# Nanobody designs against an HPt domain-containing protein

The target is an HPt domain-containing protein from Mucispirillum.

Target sequence: MKVDMETLAKSTGISNIEQLKGFVNDFFTICSKDLARIPQVIEKGDNEALIRHSHNIYGAAYRLRLEDIKQAAACLVRAANNMETEKYDKLYDELAEVFTTSSLDYKETA

Starting nanobody, numbered sequentially along the chain: QVQLQESGGGLVQAGGSLRLSCAASGSISSNNLRGWYRQAPGKQREFVAISFLDVEDEAGSVKGRFTISRDNAKNTVYLQMNSLEPEDTAVYYCNVILARGRYWGQGTQVTVSA

Predicted structure:
Amino acid sequence: MKVDMETLAKSTGISNIEQLKGFVNDFFTICSKDLARIPQVIEKGDNEALIRHSHNIYGAAYRLRLEDIKQAAACLVRAANNMETEKYDKLYDELAEVFTTSSLDYKETA
Amino acid sequence: QVQLQESGGGLVQAGGSLRLSCAASGSISSNNLRGWYRQAPGKQREFVAISFLDVEDEAGSVKGRFTISRDNAKNTVYLQMNSLEPEDTAVYYCNVILARGRYWGQGTQVTVSA
Repeated sequence: MKVDMETLAKSTGISNIEQLKGFVNDFFTICSKDLARIPQVIEKGDNEALIRHSHNIYGAAYRLRLEDIKQAAACLVRAANNMETEKYDKLYDELAEVFTTSSLDYKETA
Repeated sequence: QVQLQESGGGLVQAGGSLRLSCAASGSISSNNLRGWYRQAPGKQREFVAISFLDVEDEAGSVKGRFTISRDNAKNTVYLQMNSLEPEDTAVYYCNVILARGRYWGQGTQVTVSA
């Protein structure tokens, strides 16, 4: 997804652009650790950890109005809450793709 | 287009070591998510290791024995596999996520004999 600071400032209500950049930097740094942990917790069948990591990404994306990441994370959170284990790999792949492509787009324009 | 080429697989006795390499054609950086997965006969593909920014992690079943690393100058990610067990026998795949999407290698066979 495109990460544009002026658009995010309006949608989040955060008028201080340097503070907003700090939050977006923290989002990609902190949530990349959650993203990197998800394949292992799926492999172990640790559904509580799957919910925790995917929900952390969802909540942070929601607060920053990062809508495509939020939607992909929400899909994984819903599947995990419903124990739809057959969907985990596909939904993780979709979340990982949108997260990583958005991170690359943000770093190119920041 | 990015192409991934795994190498370093082979036949090894239990307790031995192998180092897998995944060389990428094209422009790839530490900002790209890279992973190692494996698929044993009759089993689903499973996670082995991941490298993303400053995060490197390995599956619990291989932690302490396998180590992911990379050489950004060579566009290559490595999987150092030590203390190999017959249960590690599988085709090992690497992947990368670019701005355009996720890409997979062709796989390399690792066979560990008792």

All structures and outcomes here are computed rather than measured, so real binding may differ.

## F52A + D57F

What happens when the nanobody's CDR2 takes alanine for Phe52 and phenylalanine for Asp57?

Prediction: The pair is predicted to destabilize the complex, and the starting design is kept. Phe52 originally rests against the target's Ser32, Leu35 and Phe99, while Asp57 forms a salt bridge with target Arg37. The new design cannot be placed reliably on the target. Lost hydrophobic bulk, lost charge or both could be responsible.

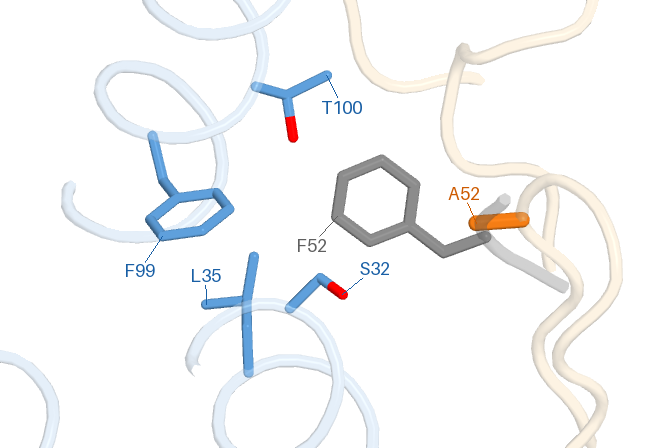
F52A laid onto the earlier pose near target Ser32, Leu35, Phe99 and Thr100, with the old side chain gray, the new one orange and target residues blue. Here and below, any dashes link polar atoms that lie close in one sampled model; some don't hold up in repeat predictions, and the text doesn't count them.

## N31T + L33R

How does the nanobody fare with threonine at 31 and arginine at 33 in CDR1?

Prediction: It comes out behind the starting design. Asn31 only grazes the target's Thr100, Leu104 and Lys107, and Leu33 lies lightly against target Leu35, Tyr92 and Thr100. No dependable pose emerges after the changes. Arginine may suit those largely nonpolar neighbors poorly, but its effect cannot be separated from threonine's.

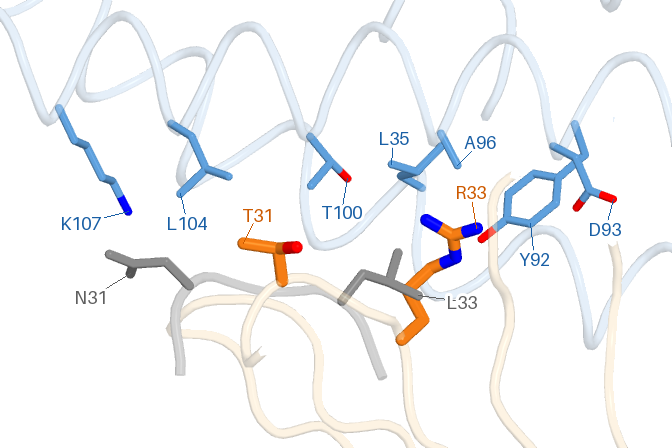
N31T + L33R, with target residues including Leu35, Tyr92, Thr100 and Leu104.

## N32Q

What does lengthening CDR1's Asn32 to glutamine do?

Prediction: The change is expected to reduce affinity and is dropped. Asn32 makes only faint contact with target Leu104, and with glutamine the nanobody's position becomes uncertain. So small a contact does not explain the loss.

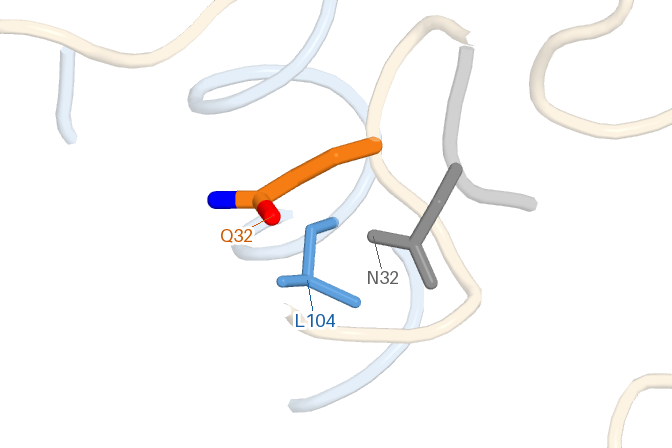
N32Q beside target Leu104.

## V55W

What is the effect of tryptophan in place of Val55 in CDR2?

Prediction: This is predicted to be damaging, so valine stays. Val55 sits against the target's Lys33 and Ala36, whereas the tryptophan design has no convincing pose. The large ring may be hard to fit against this helical surface.

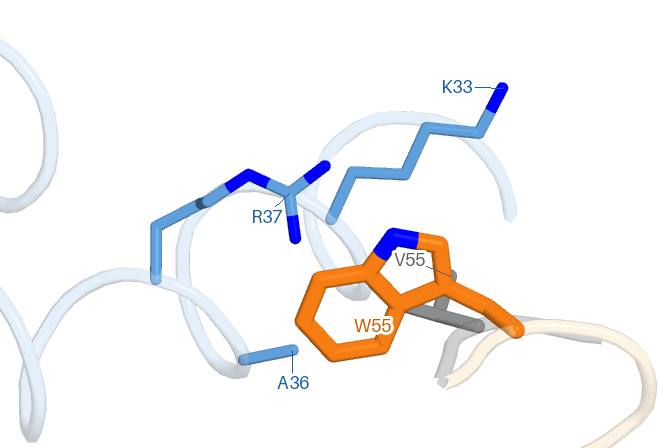
V55W laid onto the earlier pose near target Lys33, Ala36 and Arg37.

## L53A

What follows from trimming CDR2's Leu53 to alanine?

Prediction: The design falls behind the starting sequence in the prediction. Leu53 just brushes the target's Ser32 and Lys107, yet without it the binding arrangement is unclear. Leucine may supply useful hydrophobic bulk, although these light contacts hardly show it.

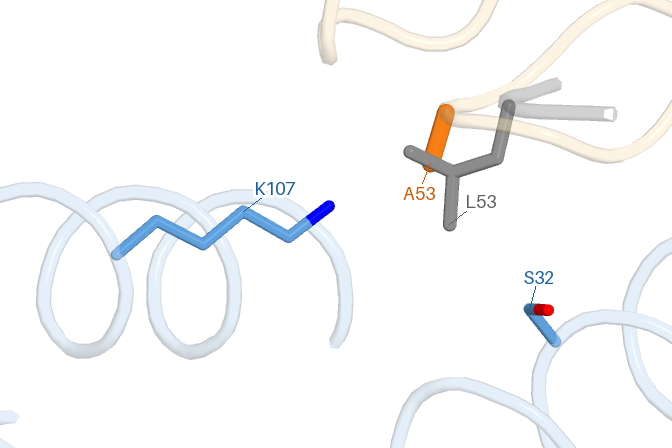
L53A with target Ser32 and Lys107.

## R102W

How does exchanging Arg102 for tryptophan in CDR3 affect the complex?

Prediction: The exchange is predicted to destabilize it and is not kept. Arg102 forms a salt bridge with target Asp93, and no trustworthy pose is found with tryptophan. An uncharged ring is probably a poor substitute beside this acidic stretch of the target.

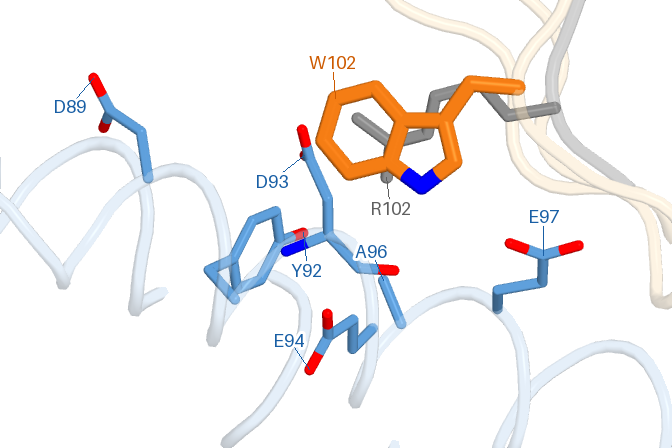
R102W laid onto the earlier pose, with target residues including Asp89, Tyr92, Asp93 and Glu97.

## D57K

What if the charge at position 57 in CDR2 is reversed?

Prediction: Lysine is expected to reduce affinity, and the starting design remains the best so far. Asp57 pairs with target Arg37, while the lysine design cannot be positioned with confidence. The likely reason is that an attraction gives way to repulsion between positive charges.

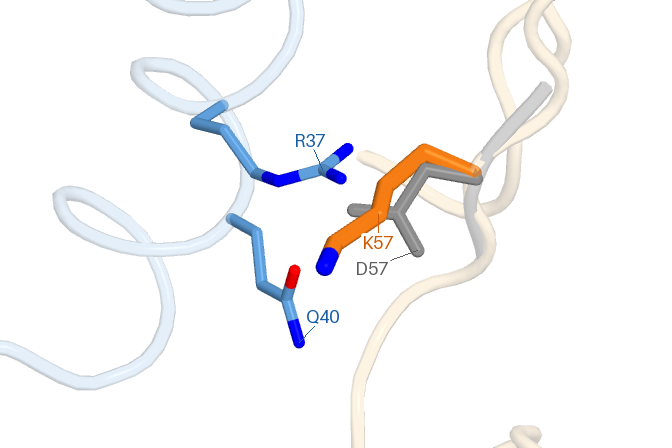
D57K laid onto the earlier pose near target Arg37 and Gln40.

## L33V + L98A

What comes of shortening both Leu33 in CDR1 and Leu98 in CDR3?

Prediction: The design comes out far ahead and becomes the best so far. Both positions stay at the fringe of the contact. Val33 grazes target Ala96 and Thr100, where leucine grazed Leu35, Tyr92 and Thr100. Ala98 skims target Glu97, where leucine skimmed Thr101.

More happens elsewhere. The nanobody's Leu53 now packs against target Thr100 and Ser103, and framework Phe47 gains a backbone hydrogen bond to target Glu43, although Val55 leaves target Lys33 and Ala36. The smaller side chains may let the nanobody seat itself better, but this design cannot divide the credit between them.

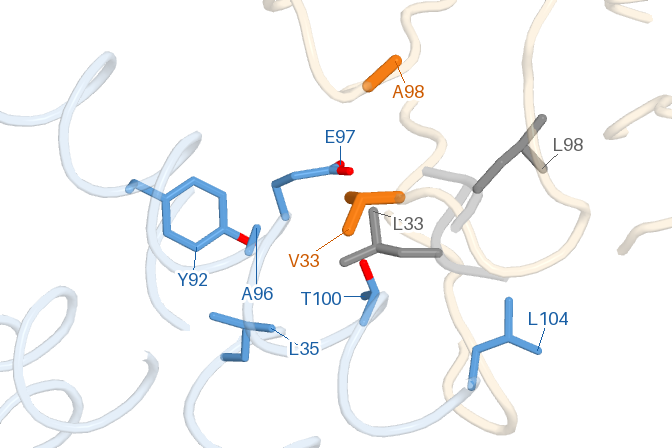
L33V + L98A, with target residues including Leu35, Ala96, Glu97 and Thr100.

## R100S

What does serine do in place of CDR3's Arg100?

Prediction: It is expected to enhance affinity and is carried forward. Neither side chain keeps a steady contact with the target. Nearby, however, the nanobody's Ala99 gains packing against target Glu97 and Arg102 against target Asp89, while Val55 loses target Ser32. The benefit seems indirect, perhaps through the way CDR3 settles.

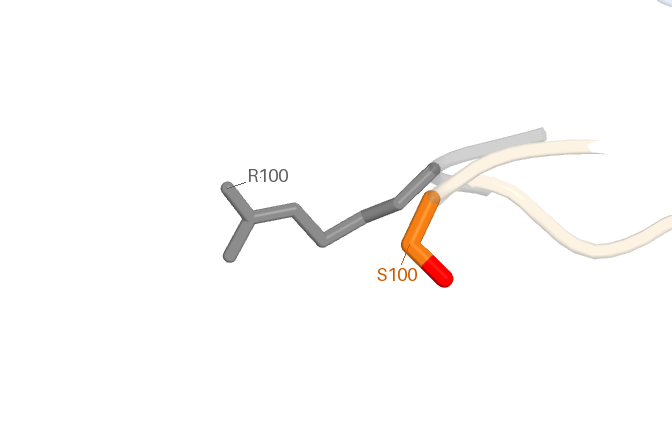
R100S, with no target residue close enough to be drawn.

## N32Q with Val33, Ala98 and Ser100

How does glutamine at CDR1 position 32 behave in this altered nanobody?

Prediction: It is predicted to be damaging relative to the best design so far, and is dropped. Asn32 lightly touches target Glu97, but glutamine finds no lasting partner and the pose shifts. The nanobody's Asn31, Val33 and Tyr37 gain packing against target Thr100, Tyr92 and Glu43, respectively. Meanwhile, Asn31 leaves target Leu104, and Phe47 loses both its packing on target Pro39 and its backbone bond to Glu43. The longer side chain may disturb how CDR1 sits.

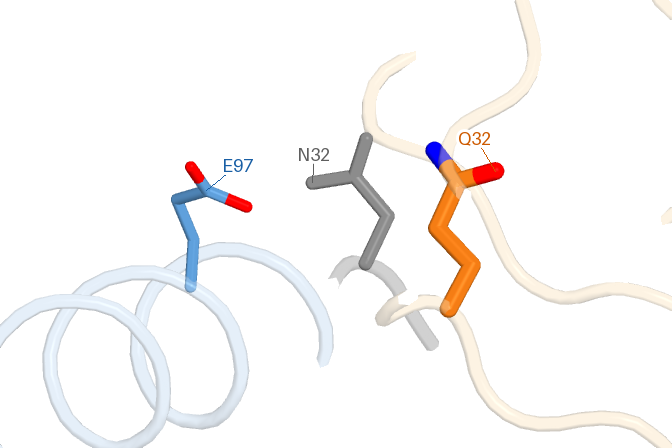
N32Q near target Glu97.

## A98S + R102K

What results from serine at 98 together with lysine at 102 in CDR3?

Prediction: The pair is predicted to destabilize the complex greatly, and neither change is kept. Ser98 grazes target Asp93 as well as Glu97, which alanine already touched. Arg102 packs against target Asp89 and Asp93 and forms a salt bridge with Asp93, whereas lysine has only a salt bridge to Asp89. Arginine's broad, flat tip may cover this patch better, though the polar serine could also contribute to the loss.

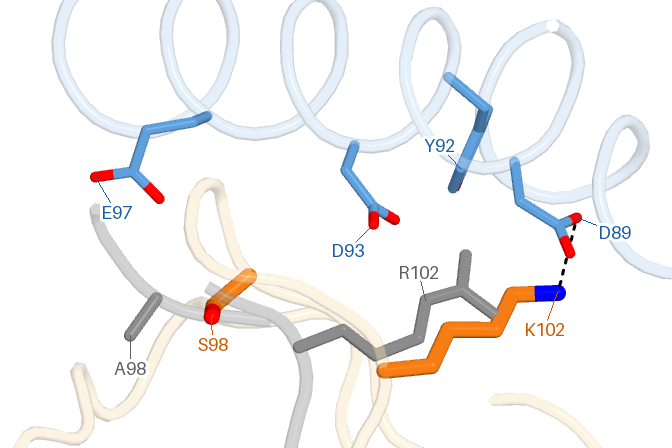
A98S + R102K with target Asp89, Tyr92, Asp93 and Glu97.

## A99D

How is an aspartate received at CDR3 position 99?

Prediction: The design comes out far behind, so alanine stays. Ala99 packs against target Glu97 and makes a backbone hydrogen bond to it. Aspartate keeps the packing but loses that bond and brings like charges together. The nanobody's Arg102 also loses its packing on target Asp89 and Asp93, while Val55 regains target Ser32. Repulsion plausibly unsettles the loop along this acidic surface.

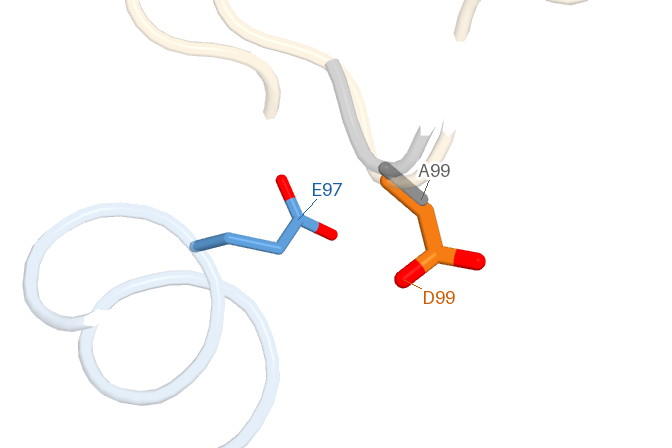
A99D beside target Glu97.

## N32Y

What happens with an aromatic tyrosine in place of CDR1's Asn32?

Prediction: A large drop in affinity is expected, and the change is discarded. Asparagine's light touch on target Glu97 disappears, and tyrosine makes no steady contact of its own. The nanobody's Phe52, Ala99 and Arg102 lose packing against target Thr100, Glu97 and Asp89, respectively, although Val55 picks up target Ser32. As with glutamine, added size may disrupt the surrounding loops.

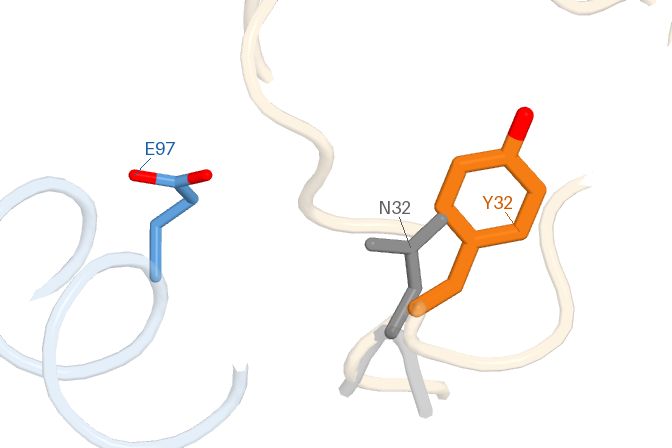
N32Y near target Glu97.

## A98L

What does returning CDR3 position 98 to leucine do?

Prediction: The reversal is predicted to be damaging, and Ala98 is retained. Leucine brushes target Asp89 and Asp93 instead of Glu97. The nanobody's Val55 regains target Ser32, but Asn31 leaves target Leu104, Phe47 loses its backbone bond to target Glu43, and Asp54 loses a salt bridge with target Lys107. This suggests that alanine helps seat the whole nanobody and accounts for at least part of the gain from L33V + L98A.

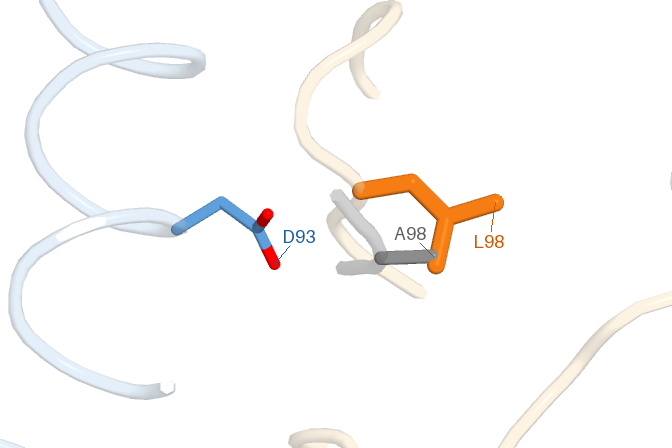
A98L near target Asp93, with the old binder laid onto the new pose.

## L53F

How does phenylalanine compare with Leu53 in CDR2?

Prediction: It lands far behind in the prediction and is not adopted. Leucine packs against the target's Phe99, Thr100 and Ser103, and phenylalanine keeps these while also reaching Ser32. Around it, the nanobody's Phe52 trades target Thr100 for Phe99 and Val55 gains target Ser32, but Ile97 and Ala99 lose packing against target Asp93 and Glu97. The ring may fit locally at the expense of CDR3's placement.

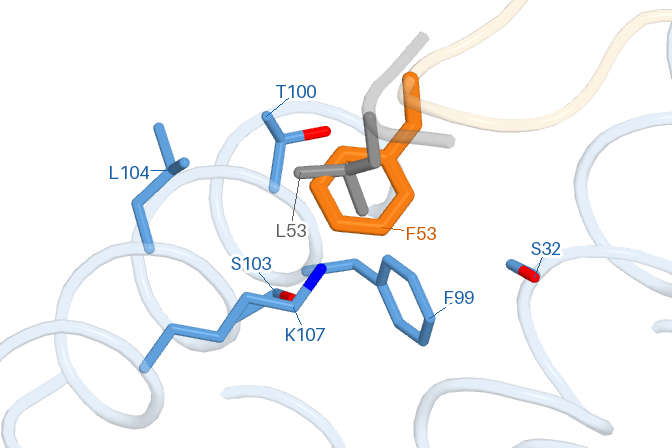
L53F, with target residues including Ser32, Phe99, Thr100 and Ser103.

## F52V

What is the effect of valine in place of CDR2's Phe52?

Prediction: The change is predicted to stabilize the complex, giving a new best design so far. Phenylalanine contacts the target's Ser32, Leu35, Ala36 and Thr100, while valine keeps only the nonpolar Leu35 and Ala36. Other nanobody residues gain packing: Asn31 against target Thr100, Ile50 against Pro39 and Val55 against Ser32. A compact, branched side chain may preserve the hydrophobic contact while letting its neighbors approach.

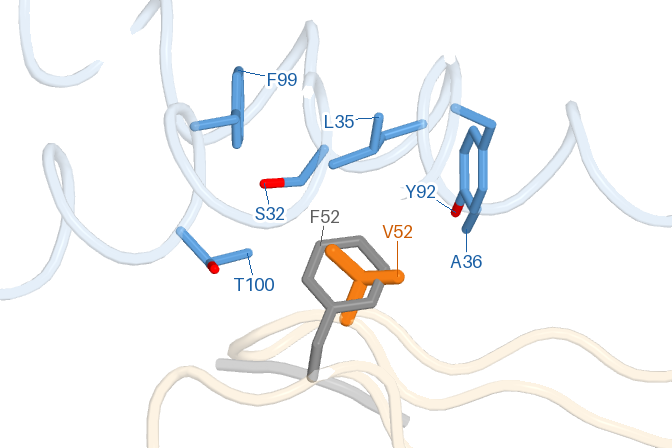
F52V, with target residues including Ser32, Leu35, Ala36 and Thr100.

## A99R

What does a positive charge at CDR3 position 99 do?

Prediction: Arginine is predicted to be tolerated, with about the same outcome, so the best design so far keeps alanine. Packing against target Glu97 persists, a salt bridge to it replaces the backbone hydrogen bond, and the nanobody's Ile97 gains contact with target Ala96. The exchanged interactions may roughly cancel.

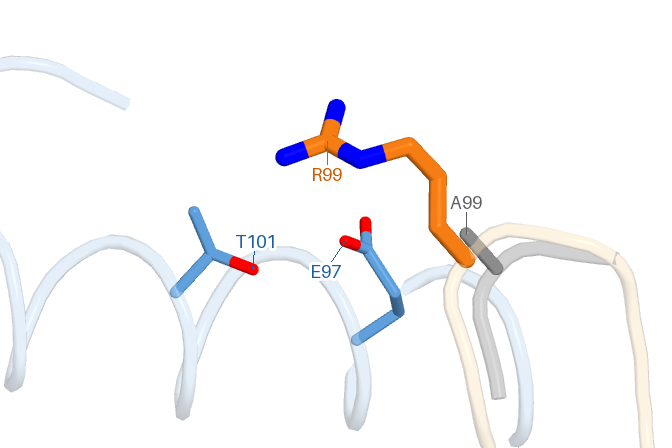
A99R with target Glu97 and Thr101.

## N32Q + D54A

How does the nanobody respond to glutamine at 32 in CDR1 with alanine at 54 in CDR2?

Prediction: The combination is expected to reduce affinity sharply and is dropped. Asn32's faint contact with target Glu97 and Asp54's salt bridge with target Lys107 both vanish, and neither replacement has a steady partner. Glutamine alone was unfavorable in earlier designs. Losing the bridge may add to the damage, but D54A is never tested alone.

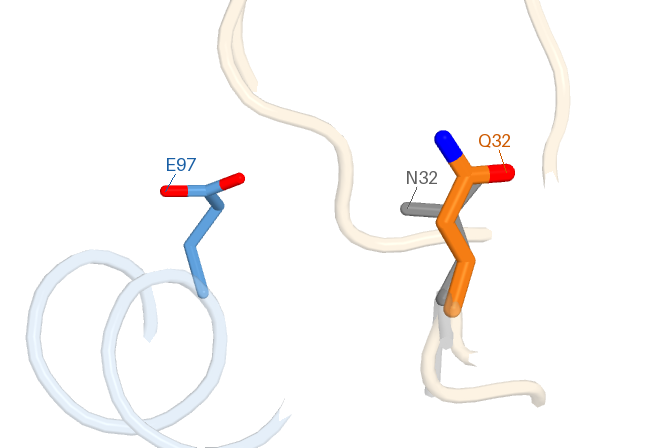
N32Q near target Glu97.

## The resulting design

The best design overall carries L33V + F52V + L98A + R100S. It comes out far ahead of the start, with a confidently predicted interface.

Final sequence: QVQLQESGGGLVQAGGSLRLSCAASGSISSNNVRGWYRQAPGKQREFVAISVLDVEDEAGSVKGRFTISRDNAKNTVYLQMNSLEPEDTAVYYCNVIAASGRYWGQGTQVTVSA

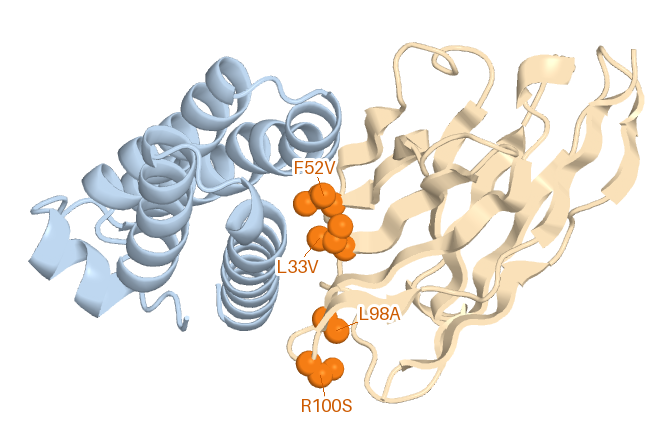
The whole final complex, with the target pale blue, the binder pale orange and side chains that differ from the start as orange spheres.

## What does this target want from a binder?

The predictions favor moderately sized aliphatic side chains in CDR2, laid against the target's helices. The nanobody's Ile50 covers target Ala36 and Pro39, Val52 covers Leu35 and Ala36, Leu53 covers Phe99, Thr100 and Ser103, and Val55 covers Ser32 and Lys33. Valine is preferred to phenylalanine at 52, leucine to both alanine and phenylalanine at 53, and valine to tryptophan at 55.

They also favor matching charges around this patch. The nanobody's Asp57 pairs with target Arg37, Asp54 with Lys107, and Arg102 with Asp93. Further modelled support comes from Asn31, which hydrogen bonds to target Thr100 and Thr101, from Ile97 against target Tyr92 and Asp93, and from backbone bonds joining Phe47 to target Glu43 and Ala99 to Glu97.

Where the nanobody makes little contact, the predictions lean toward compact residues: Asn32, Ala98 and Ser100, with Val33 retained but never tested alone. They argue against enlarging position 32, placing lysine at 57 or tryptophan at 102, and putting a negative charge at 99 beside target Glu97.